Researcher: The target is a DUF2969 domain-containing protein from Secundilactobacillus, possibly just one domain of it. The binder is an antibody Fv, numbered sequentially along each chain.

Target sequence: MSKKNRPVEVAIDEDNRDGKDVLVIKVKEKEVGVVTPTDDGGFAAKLFDDRPIRVKTQNEAVELLLSNYNLHH

Starting heavy and light chains: VH: EVKLEESGGGLVQPGGSMKLSCAASGFTFSDYRMNWVRQSPEKGLEWVAEIVSTEVFLAIYYAESVKERFTILRDDSKSSVYLQMNSLRAEDTGIYYCSRVPLQTSTVSLNYSDVWGAGTTVTVSS VL: DIQMTQSPTSLSASVGETVTITCRTSENANNDLTWYQQKQGKSPQVLVYNANNLEDGVPSRFSGSGSGTQYSLKINSLQPEDFGTYYCQHKYLTRYTFGGGTKLEIK

The two are predicted to dock like this:
């Protein structure tokens, strides 16, 4: 039925790119970015080939990618 | 009192379907990710599914062994989480626990279940 | 793809003894490692999270340590109520993985 907080439905798939485990973040079947675990237990959020941004939690990485997606779409 | 209560287990034939329910009380349900974890003598504790709902997004994760056969759902208005299980197999037999995981903060990852239900038993027998 | 190996699989000890249970991960767990206790016929309960943080209400005789790929749970001055099975757990990417468990029996 309806969403209470109108959160964005996100598909998060594990993939291997260039020998590295990554999380591929998709909204409505479109890739919005990639999240890579870092050696210190954090995450790097990356839009295309732009600037990767280090964050401490997976949820923060997803929210960062969604914030940038909304600004350009 | 913080409480999680599972229901809906029972005996089912292979290929059958079953829906489990978990009712939560005593805490702010929306502050938590919700998990299903099952236990059998053969495999011990085995994670099944997680549903994450934040103010920003909704995401669902499944163990590979149950992907495309199980569906996790949550209804915050009823403080409840559900597990729809289809195409059941003998290896799905076990005790199914509902558990809650704190939402991660911006500075700390929290990836553990701090409250578990008592479990509901699912037996898939040919 | 992370494997979790607990040792020993079982352990017998007397009240008052100190015991140590280990959990080895196949890759660096970055201290994202949790210990649970499960008493016979009960659901699991968290003891330690993030390798060395004691959950509120857990007796101080329990402690966690370790880093990288090797972690330990230590129980000082073992009490009769401590018998049961102990599990470690880690989350990698989207997946939670549990160790095979260590059964602690009191002599």
């Amino acid at each position: 039925m309806s969403k209470k907080n109108r959160p964005v439905e996100v598909a998060i798939d594990e993939d291997n790119r260039d020998g590295k485990d990554v999380l591929v973040i998709k909204v409505k079947e479109k890739e919005v970015g990639v999240v890579t675990p870092t050696d210190d237990g954090g995450f790097a959020a990356k839009l295309f080939d732009d600037r990767p941004i280090r964050v401490k939690t997976q949820n923060e990485a997803v929210e960062l990618l969604l914030s940038n997606y909304n600004l350009h779409h | 009192e913080v409480k999680l209560e599972e229901s809906g287990g029972g005996l089912v034939q292979p290929g059958g379907s079953m829906k489990l329910s978990c009712a939560a009380s005593g805490f702010t349900f929306s502050d938590y990710r919700m998990n299903w974890v099952r236990q059998s003598p053969e495999k011990g504790l085995e994670w099944v599914a997680e549903i994450v709902s934040t103010e920003v997004f909704l995401a669902i994760y499944y163990a590979e062994s149950v992907k495309e056969r199980f569906t996790i759902l949550r209804d915050d208005s009823k403080s409840s989480v559900y597990l729809q299980m289809n195409s059941l197999r003998a290896e799905d037999t076990g005790i199914y626990y509902c558990s809650r995981v704190p939402l991660q903060t911006s500075t700390v990852s929290l990836n553990y279940s701090d409250v578990w239900g008592a479990g509901t038993t699912v037996t898939v027998s040919s | 793809d992370i494997q979790m190996t607990q040792s020993p699989t079982s352990l017998s000890a007397s009240v008052g003894e100190t015991v140590t249970i280990t959990c080895r991960t196949s890759e660096n767990a970055n201290n994202d490692l949790t210990w649970y206790q499960q008493k016979q016929g009960k659901s699991p309960q968290v003891l330690v999270y993030n390798a060395n943080n004691l959950e509120d209400g857990v007796p101080s005789r329990f402690s966690g340590s370790g880093s990288g790929t090797q972690y330990s749970l230590k129980i000082n001055s073992l009490q009769p109520e401590d018998f049961g099975t102990y599990y470690c757990q880690h989350k990698y990417l989207t997946r939670y993985t549990f160790g095979g468990g260590t059964k602690l029996e009191i002599k």

Where is the site?

Modeller: It spans the target's strands, including V8 to E14, D21, L23 and P37, and a helix bearing Q58 to L66. Heavy CDR-H2 pairs backbone to backbone with target V8 and V10 and reaches the helix, while light CDR-L3 sits near target E14. All structures and binding outcomes here are computed, not measured.

Researcher: Tell me whether heavy V52->Q, in CDR-H2, gains or loses affinity.

Modeller: It is predicted to lose a great deal. Valine only grazes target N59, yet with glutamine no reliable pose emerges. That slight contact doesn't explain the loss; valine may support the loop's shape.

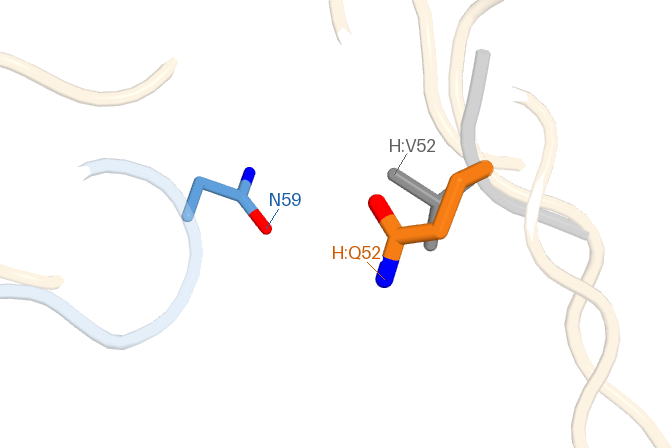
Heavy V52->Q laid onto the starting pose near target N59, with the old side chain gray, the new one orange and target residues blue. Only one of the repeated predictions is pictured each time, with dashes for its possible hydrogen bonds; only those that persist from model to model count as bonds in the text.

Researcher: Could heavy S109->T, in CDR-H3, weaken the interaction?

Modeller: Unlikely; predicted binding stays similar. Either small hydroxyl side chain just brushes target K56 and T57. Heavy Y61 loses its hydrogen bond to target Q58, at no apparent cost. We keep serine.

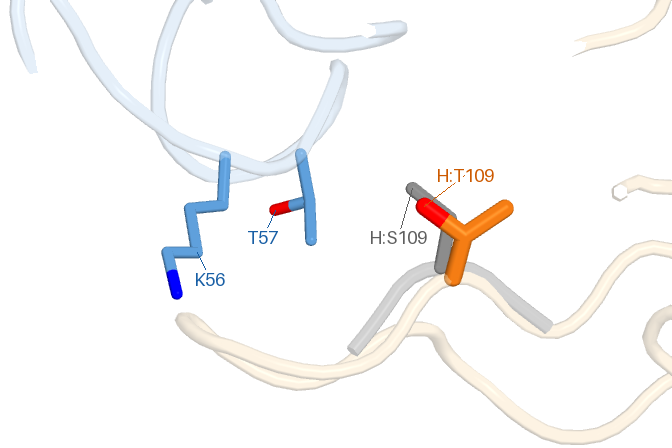
Heavy S109->T beside target K56 and T57.

Researcher: Does heavy L103->I, also in CDR-H3, leave affinity intact?

Modeller: Yes, predicted affinity is about the same. Leucine skims target N59 and isoleucine makes no lasting contact, so little seems to be at stake. Leucine stays.

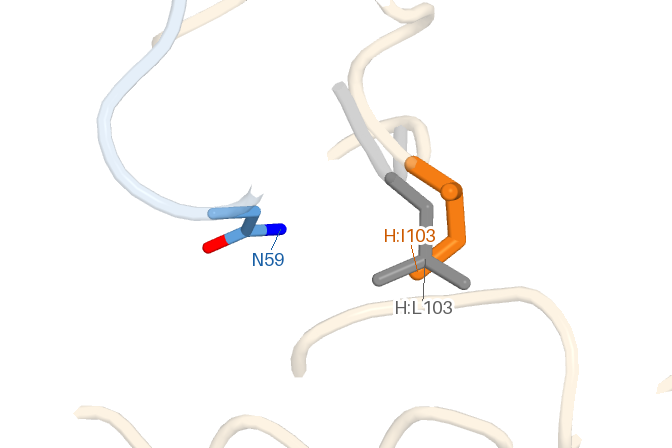
Heavy L103->I near target N59.

Researcher: Is heavy F57->Y, in CDR-H2, going to bind worse?

Modeller: No, it is predicted to bind better. Phenylalanine lies against target V10, N59, V62, E63 and L66, between strand and helix. Tyrosine keeps nearly all that packing and hydrogen-bonds to N59. Its hydroxyl probably satisfies a polar neighbour while the ring still covers the hydrophobic patch. This candidate becomes the current lead.

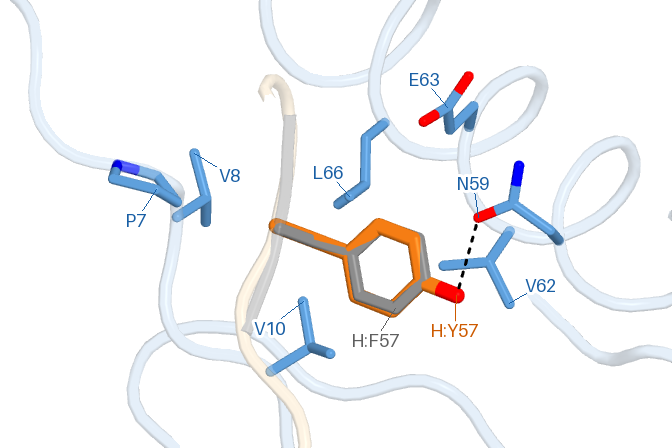
Heavy F57->Y among target V10, N59, V62, E63 and L66.

Researcher: Does light R95->S, in CDR-L3, gain or lose affinity?

Modeller: It loses heavily in the prediction, so arginine stays. Arginine forms a salt bridge with target E14, whereas short, neutral serine holds on to nothing. Light T94 also stops packing against E14, and heavy Y57 against target V10. Heavy Q104 picks up target N59, but that apparently cannot replace the charge pairing.

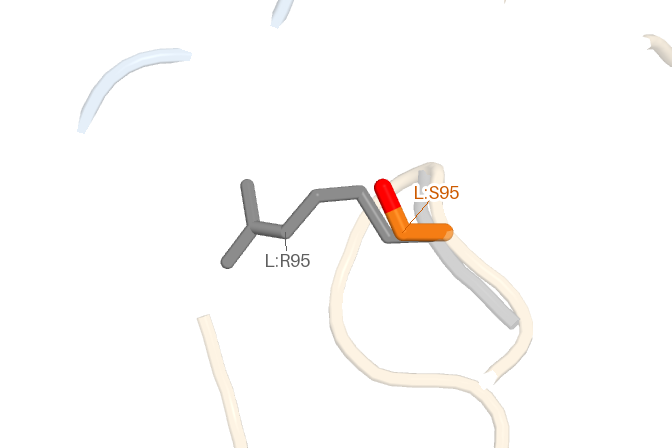
Light R95->S, with the old binder laid onto the new pose and no target residue close enough to draw.

Researcher: Could heavy Y57->L weaken the interaction?

Modeller: Yes, it likely weakens it severely. Leucine gives up tyrosine's helix contacts and rests against target V10 and I12. The pose shifts, and despite new contacts elsewhere, heavy V56 loses its backbone pairing with target V8. Hydrophobicity alone seems insufficient to span strand and helix, and we keep tyrosine.

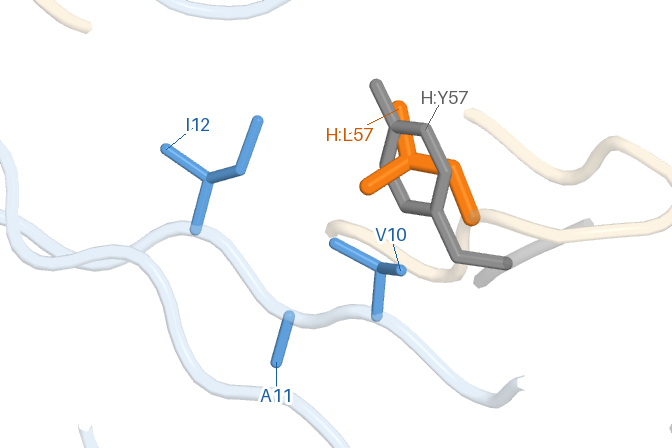
Heavy Y57->L near target V10, A11 and I12, with the old binder laid onto the new pose.

Researcher: Does light Y92->D, in CDR-L3, leave affinity intact?

Modeller: No, predicted affinity drops, so tyrosine remains. It packs against target D21 and hydrogen-bonds to it, while aspartate puts a negative charge near target E14. Repulsion plausibly explains why E14 also loses its salt bridge with light R95 and its hydrogen bond to the light T94 backbone.

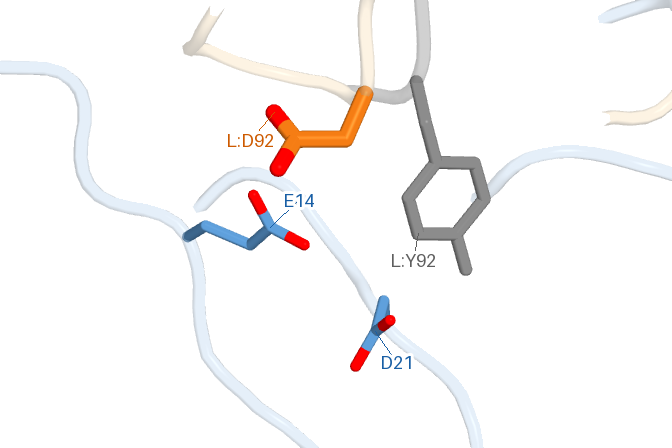
Light Y92->D beside target E14 and D21.

Researcher: Is its neighbour, light L93->V, going to bind worse?

Modeller: Yes, far worse by prediction. Leucine nestles among target E14, D21, L23 and P37. Valine reaches only E14 and L23, so it is probably too short to fill the space. Leucine is retained.

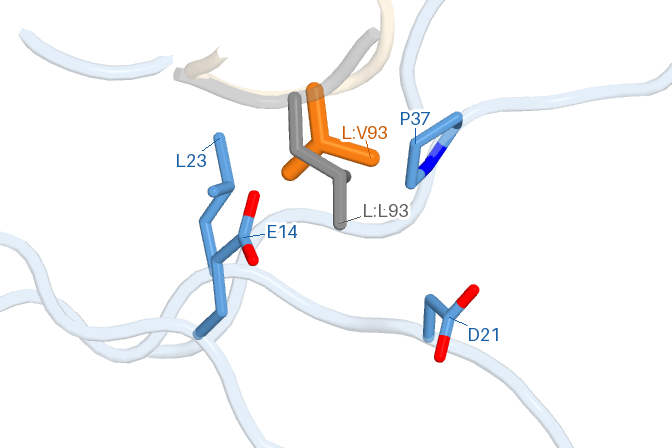
Light L93->V among target E14, D21, L23 and P37.

Researcher: Tell me whether light L93->F gains or loses affinity.

Modeller: It suffers a large predicted loss and is set aside. Phenylalanine keeps leucine's partners and adds target V22, although light T94 no longer packs against target E14. The contacts don't fully explain this; the bulky, flat ring may fit poorly.

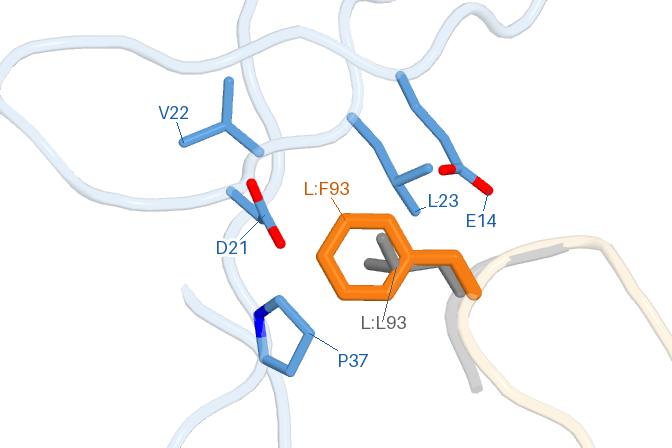
Light L93->F among target E14, D21, V22, L23 and P37.

Researcher: Could heavy Y57->K weaken the interaction?

Modeller: Yes, the predicted weakening is drastic, with no trustworthy pose. Target E63 might look like a partner for lysine, but tyrosine also covers V10, V62 and L66, which probably suit a ring better than a flexible, charged chain. The current lead stands.

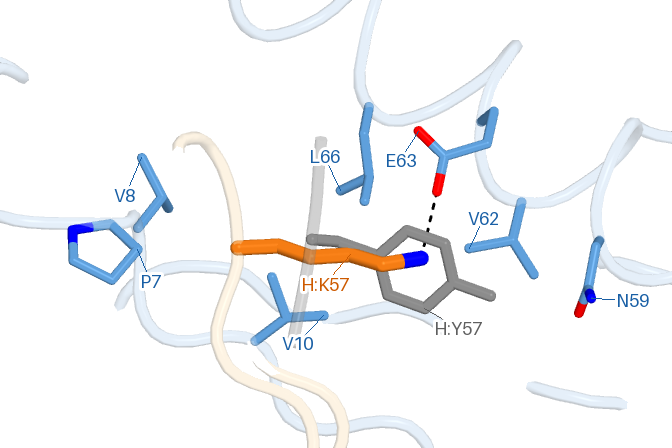
Heavy Y57->K with target V10, N59, V62, E63 and L66.

Researcher: Does light L93->P leave affinity intact?

Modeller: No, predicted affinity falls sharply. Like valine, proline touches target E14 and L23 but misses D21 and P37. The flanking light Y92 and T94 find new packing, but Y92 loses its hydrogen bond to target D21. Proline probably underfills the space and may distort the loop, so leucine stays.

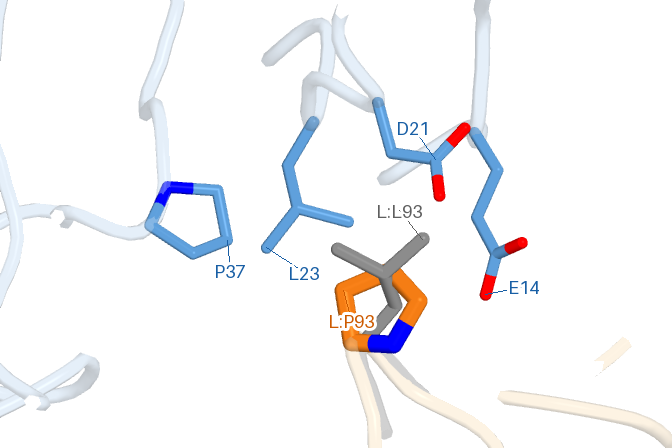
Light L93->P among target E14, D21, L23 and P37.

Researcher: Is heavy Q104->L, in CDR-H3, going to bind worse?

Modeller: Yes, it is expected to bind worse, and we keep glutamine. In the current lead it only grazes target T57, and leucine has no stable contact. That hardly explains the drop, though an amide may suit these polar surroundings better.

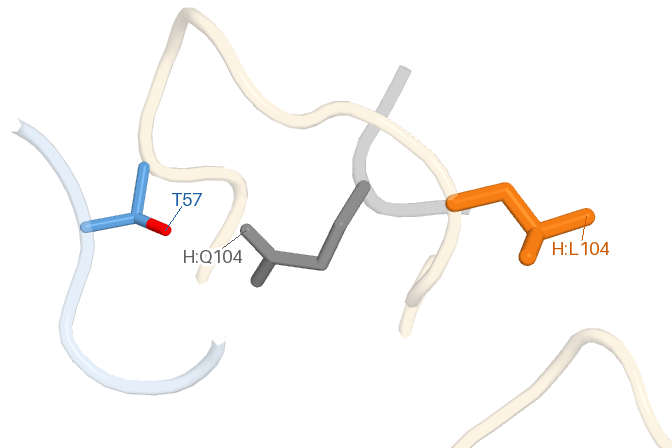
Heavy Q104->L near target T57.

Researcher: Does heavy S53->A, in CDR-H2, gain or lose affinity?

Modeller: Neither; predicted affinity is essentially unchanged. Neither residue touches the target consistently, so the hydroxyl seems dispensable. The mutation isn't carried forward.

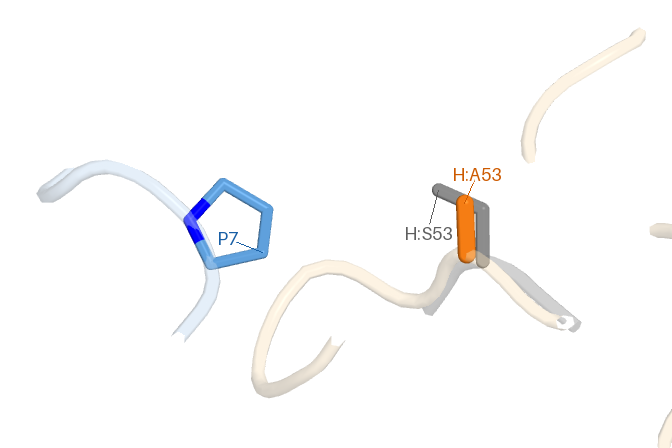
Heavy S53->A near target P7.

Researcher: Could light L93->H weaken the interaction?

Modeller: Yes, it likely weakens it greatly, and no dependable pose is found. A polar ring seems a poor substitute for leucine against target L23 and P37. The current lead is unchanged.

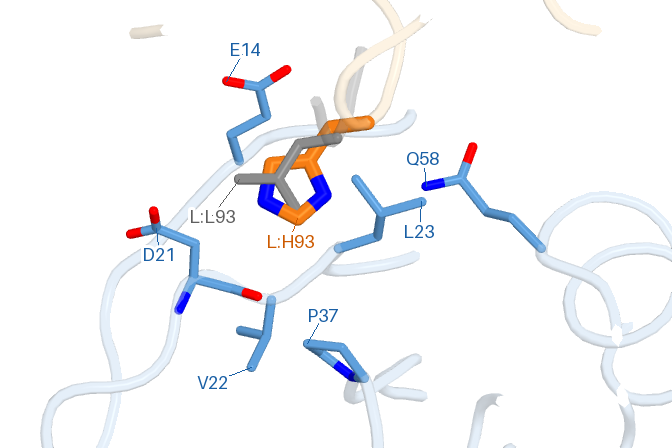
Light L93->H with target E14, D21, L23 and P37.

Researcher: Does heavy S53->K leave affinity intact?

Modeller: No, predicted affinity actually increases. Lysine packs against target P7, which serine and alanine don't engage. No salt bridge appears, so its length may matter more than its charge. In CDR-H3, heavy Q104 gains a hydrogen bond to the target N59 backbone, and the heavy T105 backbone gains one to target T57. This candidate becomes the current lead.

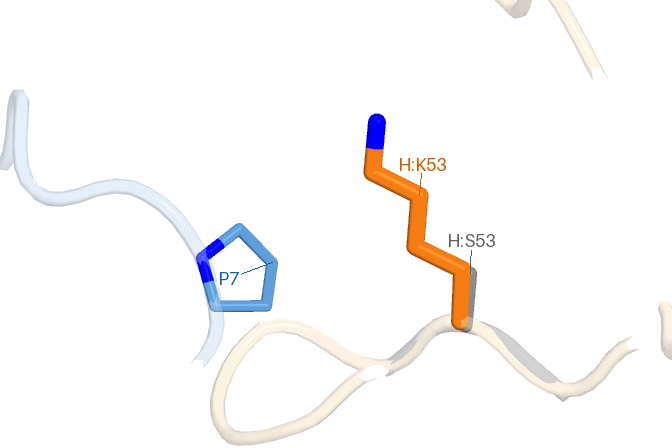
Heavy S53->K beside target P7.

Researcher: Is heavy V108->T, in CDR-H3, going to bind worse?

Modeller: No, about equally in the prediction, so valine stays. These similarly shaped residues both brush target T57. Heavy Y57 gains packing against target N59, while the new hydrogen bonds from heavy Q104 and T105 disappear, which suggests they aren't essential.

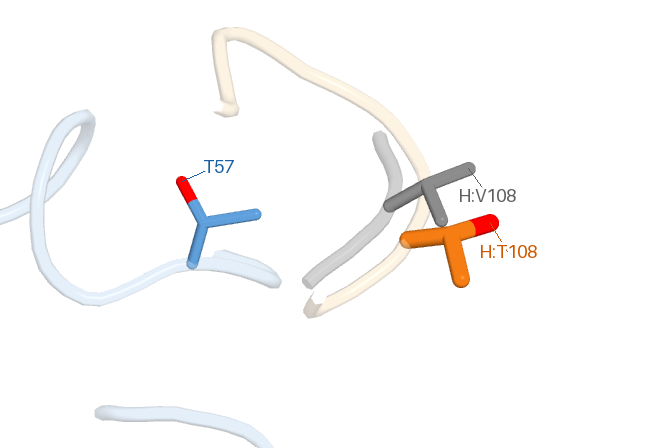
Heavy V108->T near target T57.

Researcher: Which design comes out best overall?

Modeller: The one carrying heavy F57->Y and S53->K. It is predicted to bind better than the start, with moderate confidence in the modelled interface.

Final heavy and light chains: VH: EVKLEESGGGLVQPGGSMKLSCAASGFTFSDYRMNWVRQSPEKGLEWVAEIVKTEVYLAIYYAESVKERFTILRDDSKSSVYLQMNSLRAEDTGIYYCSRVPLQTSTVSLNYSDVWGAGTTVTVSS VL: DIQMTQSPTSLSASVGETVTITCRTSENANNDLTWYQQKQGKSPQVLVYNANNLEDGVPSRFSGSGSGTQYSLKINSLQPEDFGTYYCQHKYLTRYTFGGGTKLEIK

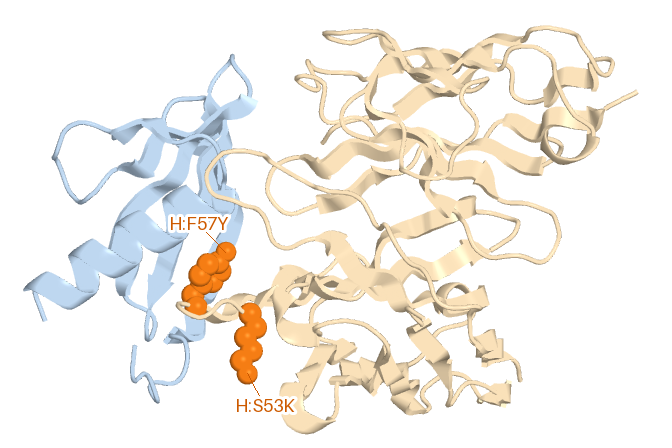
The final complex, with the target pale blue, the binder pale orange and the side chains that differ from the start as orange spheres.

Researcher: So what does this target want from a binder?

Modeller: On the heavy chain, the predictions favor an aromatic ring at 57, preferably tyrosine, covering target V10, V62 and L66 and hydrogen-bonding to N59. Beside it, heavy V56 and L58 pair with the target's strand through their backbones. Long lysine at heavy 53 reaches target P7, and heavy V52 and Q104 are worth keeping despite modest contacts. Conservative changes at heavy 103, 108 and 109 matter little.

On the light chain, they favor Y92 against target D21, leucine at 93 against L23 and P37, and positively charged R95 paired with E14. They argue against negative charge near target E14, against smaller or ring-bearing substitutes at light 93, and against losing the ring at heavy 57.